Researcher: The target is a DNA polymerase III gamma subunit domain-containing protein from a Candidatus Nealsonbacteria bacterium, possibly just one domain of it: MELVSKFCDFLCQKKASEAINFLNEITEKGSDLQEFAKILINYLRQALILRLSGLSAKEAENPLITGLTKEEFQKLEKQAFAFTEGELRNILNLFLEAENKMKYSPIPQLPLELAIIESCGIT

The starting binder is an antibody Fv: VH: EVKLVESGGGLVKPGGSLKLSCAASGFTFSDSYMSWVRQSPEKRLEWVAEVEDDGSEKYYPDTVTGRFTISRDNAKNILYLEMSSLRSEDTAMYYCTREKNSSRRVVVFDYWGQGTLVTVSA VL: DILLTQSPASLSASVGETVTITCRASENISGFLAWYQQKQGKSPQLLVYNDYFLAEGVPSRFSGSGSDTQFSLKINTLQPEDFGTYYCQHSYNRPITFGGGTKLEIK

Modelled complex:
């Protein structure tokens, strides 16, 4: 959760180089990149759900967003509202495709790196 | 590049009316919420009108409600502010602004025009 | 209406110094504070949004922080182009309001 949240800060600010470096750092420290991608996708899904219901959404009132501390929810909310709904949908799709491609890639991190670059190029 | 150009400011007497225009380019105007923000001679900033991307919902502070009307022409990419019953305290530089997130919950003004000056004086 | 109180109202500093500007909300607004920079004779420009995200093209010497009622803008290693007026802004509810501004002048 903490790693994915930090990674999303780079996406929100369109800091592609920093996001790629962060990905390499967590890999060097032994993190499972496939698991990171799955957690990231769920995090982005929760952000999209929050973006869609943002005017009335509260953690207690939204059954699709669970298991977050108050501080984690507040950060997710700030990140969700750093994007338009359309941007967030497109970013989620990019990382879904990247996660699927990882098992076929000769360089396991490459699909995620390409998704980062495309996500940071969305305007 | 995003560009917002205001026009229509000028000198008007109290009780008068004025219509401001903002020509928008460099982005999909019809996807964005837009606002007017004014700056007084004392340099205080005040949000004075907001309209949603399709023009369906409009919002105003109490200071201008009933006197100001925001509108938009998405075919021409123009934002308007109609001002009536003008008072001396309405004297300000009026800025056209774009909202970054186009949401009711979070409003951030990511692009501002150069402004058009409105002076209300007897 | 939510009142945003900025401190200080004015500040003199030299190139190379680090300064901090604060914005206090009259109620708990949780977050989503924005900061704008206005240079003499120009329109305001977005600097920081959602408390701490830098707007596009804003150098990393700027940083925002805070939550609830107390927010700060920090400028490390002041540059000549950083002098001007800084405004905070909330959108927790309508009306959207701005702080009174902090004028940053060269010493």
């Amino acid at each position: 959760m903490e790693l994915v949240s930090k990674f999303c800060d780079f996406l929100c600010q369109k800091k592609a180089s920093e996001a790629i470096n962060f990905l390499n750092e967590i890999t060097e420290k032994g993190s499972d990149l496939q698991e990171f991608a799955k957690i990231l996708i769920n995090y982005l899904r929760q952000a999209l759900i929050l973006r869609l219901s943002g005017l009335s959404a509260k953690e207690a009132e939204n059954p699709l967003i669970t298991g977050l501390t108050k501080e984690e929810f507040q950060k997710l909310e700030k990140q969700a509202f750093a994007f338009t709904e359309g941007e967030l949908r497109n970013i989620l799709n990019l990382f879904l495709e990247a996660e699927n491609k990882m098992k076929y890639s000769p360089i396991p991190q490459l699909p995620l790196e390409l998704a980062i670059i495309e996500s940071c190029g969305i305007t | 590049e995003v560009k917002l150009v205001e026009s229509g400011g000028g000198l008007v007497k109290p009780g008068g009316s004025l219509k401001l225009s903002c020509a928008a380019s460099g982005f999909t105007f019809s996807d964005s919420y837009m606002s007017w923000v004014r700056q007084s001679p004392e340099k205080r900033l005040e949000w004075v009108a907001e309209v949603e991307d399709d023009g369906s919902e409009k919002y105003y502070p109490d200071t201008v409600t009933g006197r100001f009307t925001i509108s938009r022409d998405n075919a021409k990419n123009i934002l308007y502010l109609e001002m009536s019953s003008l008072r001396s305290e309405d004297t300000a530089m009026y800025y056209c602004t774009r909202e970054k997130n186009s949401s009711r919950r979070v409003v951030v003004f990511d692009y501002w025009g150069q402004g058009t000056l409105v002076t209300v004086s007897a | 209406d939510i009142l945003l109180t900025q401190s200080p109202a004015s500040l003199s500093a030299s190139v190379g110094e680090t300064v901090t500007i604060t914005c206090r909300a009259s109620e708990n607004i949780s977050g989503f504070l924005a900061w704008y920079q206005q240079k003499q004779g120009k329109s305001p420009q977005l600097l920081v949004y959602n408390d701490y995200f830098l707007a596009e093209g804003v150098p990393s010497r700027f940083s925002g922080s805070g939550s609830d009622t107390q927010f700060s803008l920090k400028i490390n290693t002041l540059q000549p182009e950083d002098f001007g007026t800084y405004y905070c802004q909330h959108s927790y509810n309508r009306p959207i309001t701005f702080g009174g501004g902090t004028k940053l002048e060269i010493k």

How does it sit?

Modeller: All structures and binding outcomes here are computed, with none measured. Numbering runs sequentially along each chain, with HC for heavy and LC for light.

CDR-H3 gathers around target F81. HC S103, R105 and V106 pack against it, while HC N101 hydrogen-bonds to its backbone and to target R51. HC R105 also forms a salt bridge with target E77. CDR-L2 lies across the helical stretches at target D9 to Q13 and K75 to A82, where LC D51 pairs with target K78. LC F32 rests against target E77 and K78.

Researcher: Taking that as the template, the best design so far, what do HC N101W and HC R105H do together?

Modeller: They are expected to reduce affinity sharply. The variant has no reliable placement, so any reason is an inference. Tryptophan lacks the small amide of HC N101, and histidine, shorter than arginine and mostly neutral, is a poor partner for target E77. This trial cannot divide the blame.

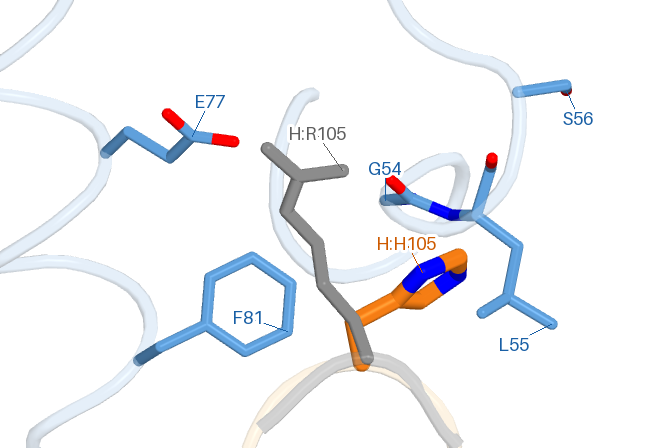
HC R105H overlaid on the template's pose near target G54, E77 and F81, with the old side chain gray, the new one orange and target residues blue. Each close-up shows one of several predicted models, with close polar atoms joined by dashes; the text goes by what most predictions agree on, which may be fewer bonds.

Researcher: What about LC L54Y, in CDR-L2?

Modeller: The modelled interaction gets much weaker, and the binder's position becomes uncertain. LC L54 hydrogen-bonds to target Q13 through its backbone, which tyrosine could also do, so that contact doesn't explain the loss.

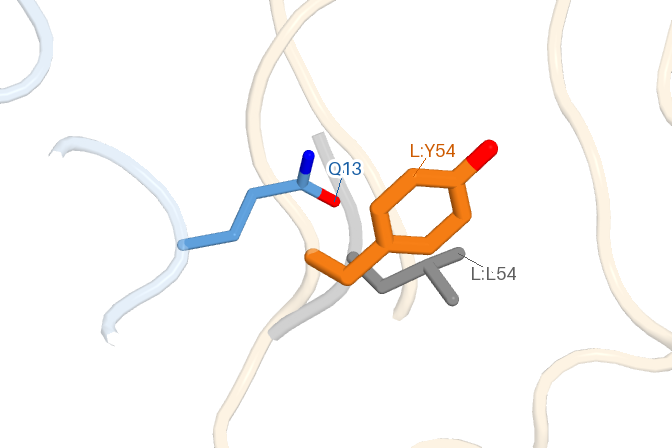
LC L54Y beside target Q13, overlaid on the template's pose.

Researcher: And LC L54F?

Modeller: A large drop in affinity is predicted here too, with no dependable pose. Phenylalanine lacks tyrosine's hydroxyl, which points to the ring as the shared difficulty. Leucine may support a loop shape that a rigid aromatic disturbs.

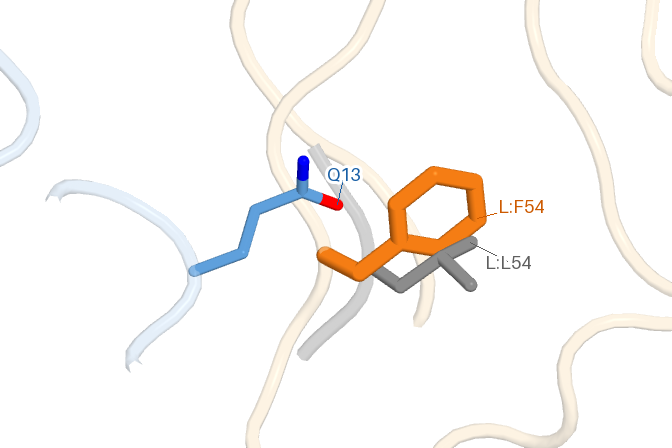
LC L54F beside target Q13, overlaid on the template's pose.

Researcher: How does LC Y52K fare?

Modeller: It is expected to reduce affinity. LC Y52 hydrogen-bonds to target D9 and lies against target K75, whereas the variant settles nowhere convincingly. Lysine could in principle pair with the aspartate, but it gives up the flat ring and brings positive charge near target K75 and K78.

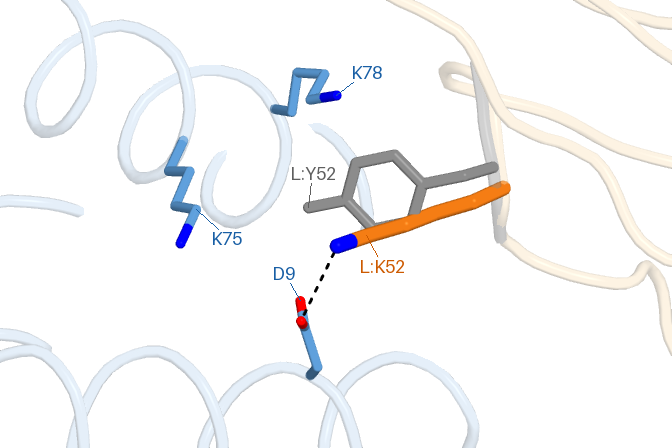
LC Y52K with target D9, K75 and K78.

Researcher: Suppose LC Y49F comes with LC F53A.

Modeller: The modelled interaction weakens greatly, leaving no trustworthy arrangement. LC Y49, a framework residue, hydrogen-bonds to the backbone of target C12 and touches target A82. LC F53 spans target D9, C12, Q13, Q79 and A82. One replacement removes a hydroxyl and the other a ring that bridges helices; either could be costly.

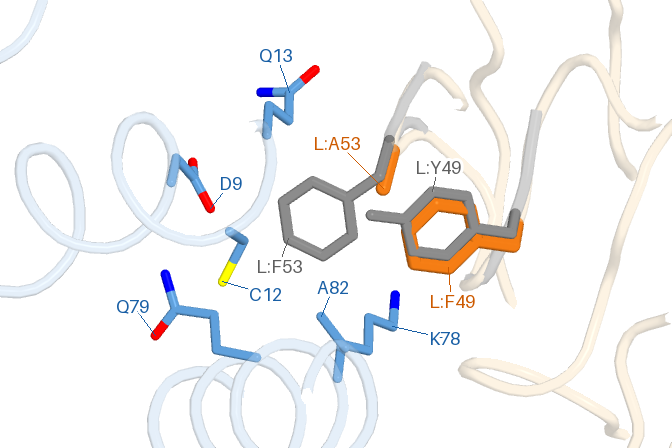
LC Y49F and LC F53A overlaid on the template's pose among target D9, C12, Q13, Q79 and A82.

Researcher: What happens with HC V106M?

Modeller: Expected affinity falls steeply. HC V106 sits against target F81, and with methionine the complex is poorly defined. Both are hydrophobic, so shape is the likelier issue: compact, branched valine may fit where a longer, flexible chain cannot.

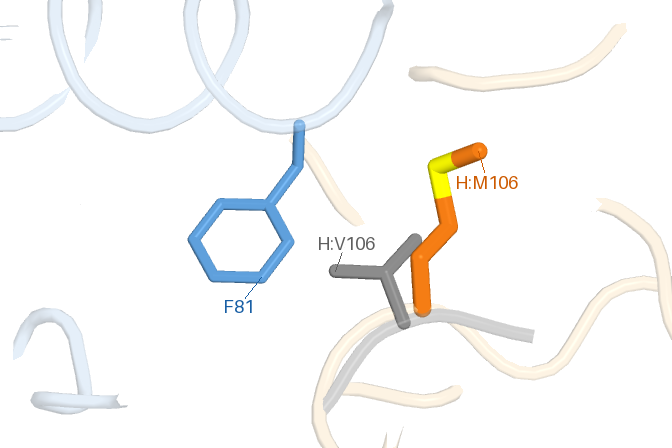
HC V106M next to target F81.

Researcher: What does HC R105F do as a single replacement?

Modeller: It makes the modelled interaction far weaker, with no clear docking position. Arginine both packs against target G54 and F81 and pairs with target E77. A phenyl ring could offer packing but no charge, which suggests that the salt bridge or arginine's reach matters.

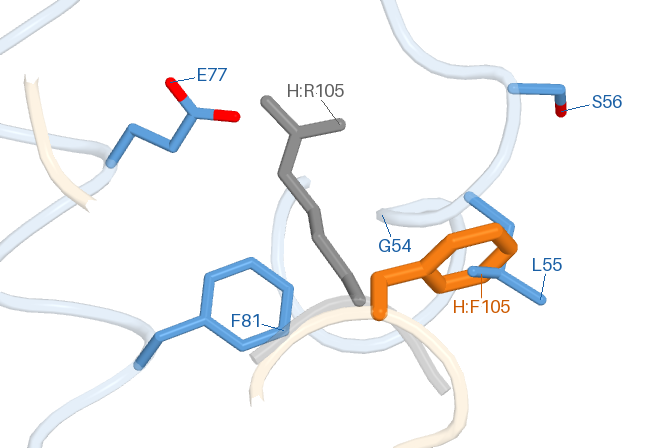
HC R105F overlaid on the template's pose near target G54, E77 and F81.

Researcher: And HC R105Y together with LC N50V?

Modeller: This pair is expected to reduce affinity heavily, and its placement is unresolved. Tyrosine cannot form the salt bridge to target E77. LC N50 hydrogen-bonds to the backbone of target K78 and F81, which valine's side chain cannot do. The two effects aren't separable here.

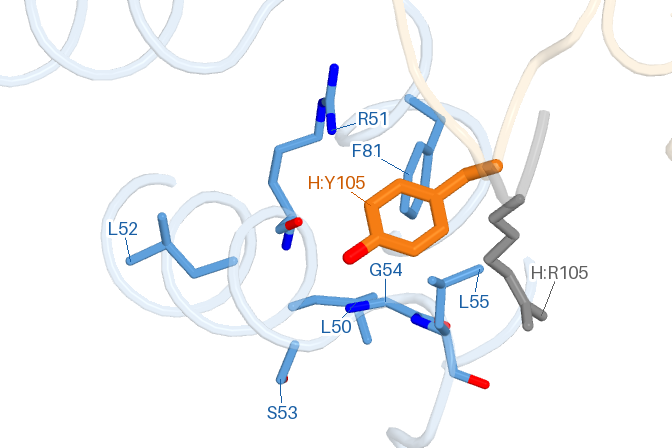
HC R105Y overlaid on the template's pose near target R51, G54 and F81.

Researcher: How about HC K100W, in CDR-H3?

Modeller: The modelled interaction gets stronger. Lysine only grazes target A82 and T84, whereas tryptophan packs against target A82. Elsewhere, LC D51 gains packing against target K78, though HC N101 loses its backbone hydrogen bond to target R51. The broad indole probably covers surface that lysine leaves unused. This design becomes the template.

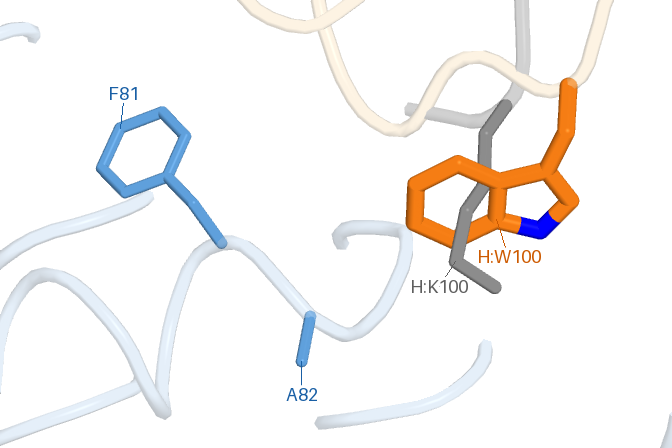
HC K100W with target F81 and A82.

Researcher: On that template, what comes of HC N101I with LC S30R?

Modeller: Affinity is expected to decrease, so neither is kept. LC S30, in CDR-L1, has no stable contact, while arginine there hydrogen-bonds to the backbone of target L55 and A57 and pairs with target E77. LC F32 gains target L55, LC S67 bonds to target Q74, and LC D68 pairs with target K70. HC position 101 just brushes target T84 with either residue, and HC W100 loses its packing on target A82.

That loss, or the missing asparagine amide, may outweigh the gains, but the contacts don't settle it. Extra contacts need not mean tighter predicted binding.

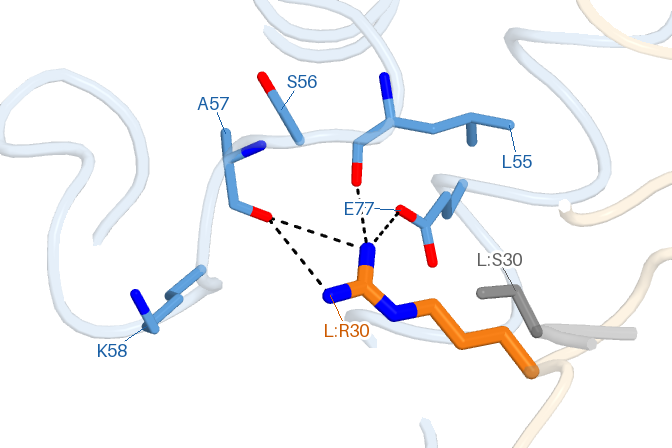
LC S30R with target L55, A57 and E77.

Researcher: What about HC E99D with HC S102K?

Modeller: Together they are expected to enhance affinity, and both enter the template. HC position 99 makes no lasting target contact before or after, and HC position 102 only skims target R51 as serine or lysine. However, HC N101 regains its backbone hydrogen bond to target R51. An indirect adjustment of CDR-H3 is plausible, though neither replacement can be credited alone.

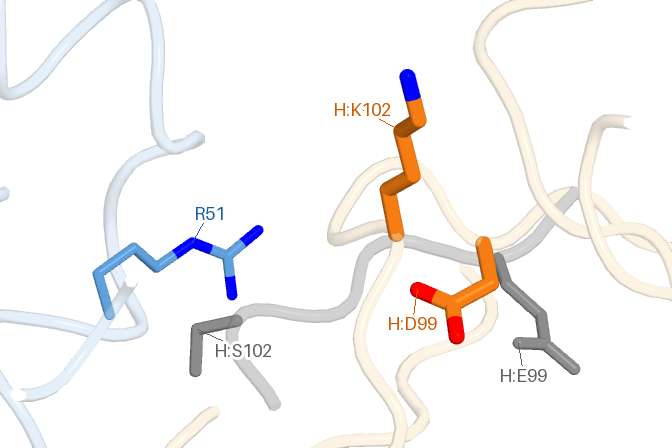
HC E99D and HC S102K with target R51, the previous binder overlaid on the new pose.

Researcher: How does this template respond to HC R105Y with LC F53Y?

Modeller: Its modelled interaction becomes much weaker, and no credible pose emerges. HC R105 now packs against target A57 and F81 and still pairs with target E77, a charge pairing that tyrosine forfeits. LC F53 nestles among target C12, Q13, K78, Q79 and A82, where a hydroxyl might be crowded. Losing arginine could suffice, so LC F53Y cannot be judged separately.

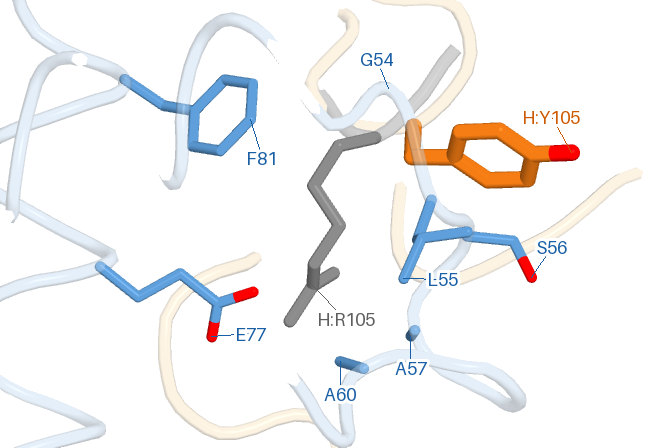
HC R105Y overlaid on the template's pose near target A57, E77 and F81.

Researcher: And HC W100T with LC Y52F?

Modeller: A major reduction in affinity is expected, with the binder's placement in doubt. In this template HC W100 rests on target T84, and threonine offers much less surface. Phenylalanine keeps the ring that LC Y52 lays against target D9 and K75, but cannot hydrogen-bond to the aspartate. Either change may contribute.

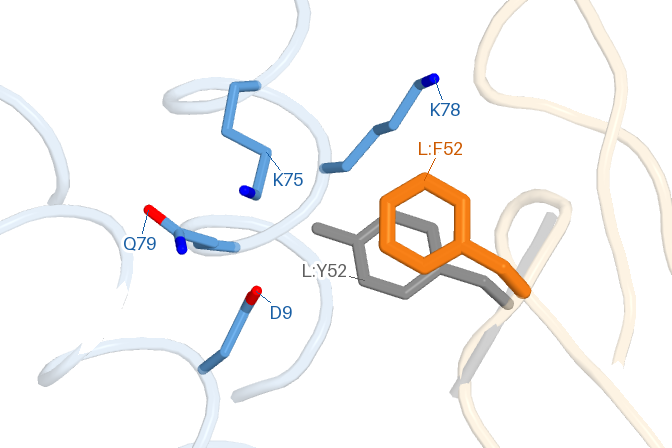
LC Y52F overlaid on the template's pose near target D9 and K75.

Researcher: What does LC Y52R do?

Modeller: The modelled interaction gets far weaker, again without a well-defined complex. Like lysine, arginine trades the aromatic ring for a flexible cation near target K75 and K78. Being close to target D9 apparently isn't enough to make this a good place for positive charge.

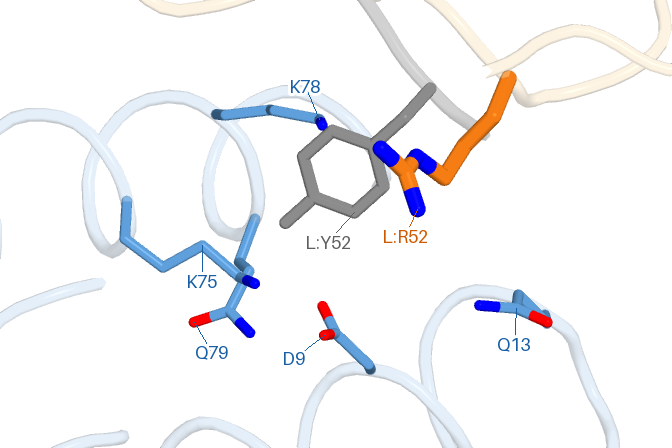
LC Y52R with target D9, K75 and K78.

Researcher: Which design comes out best overall?

Modeller: The one carrying HC E99D, K100W and S102K, with the light chain unchanged: VH: EVKLVESGGGLVKPGGSLKLSCAASGFTFSDSYMSWVRQSPEKRLEWVAEVEDDGSEKYYPDTVTGRFTISRDNAKNILYLEMSSLRSEDTAMYYCTRDWNKSRRVVVFDYWGQGTLVTVSA VL: DILLTQSPASLSASVGETVTITCRASENISGFLAWYQQKQGKSPQLLVYNDYFLAEGVPSRFSGSGSDTQFSLKINTLQPEDFGTYYCQHSYNRPITFGGGTKLEIK

Its predicted binding is much stronger than the starting design's, though the modelled interface is only moderately certain.

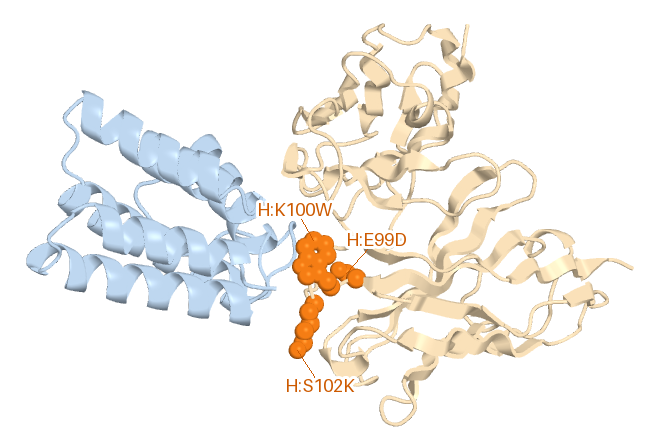
The whole final complex, with the target pale blue, the binder pale orange and side chains that differ from the start as orange spheres.

Researcher: So what does this target want from a binder?

Modeller: The predictions favor close packing around target F81, with compact valine at HC 106 and arginine at HC 105 reaching target E77. They favor tryptophan over lysine at HC 100, beside target A82 and T84, and HC D99 with K102 as a pair. The best design also keeps small amides at HC 101 and LC 50 for hydrogen bonds, aspartate at LC 51 for target K78, and a ring at LC 53 across the helices, though none is tested alone. At LC 52, tyrosine supplies both packing and a hydrogen bond to target D9.

The predictions argue against aromatics at HC 105 or LC 54, methionine at HC 106, and positive charge at LC 52. The modelled gains come from the edge of CDR-H3, with the side chains around target F81 and along CDR-L2 left intact.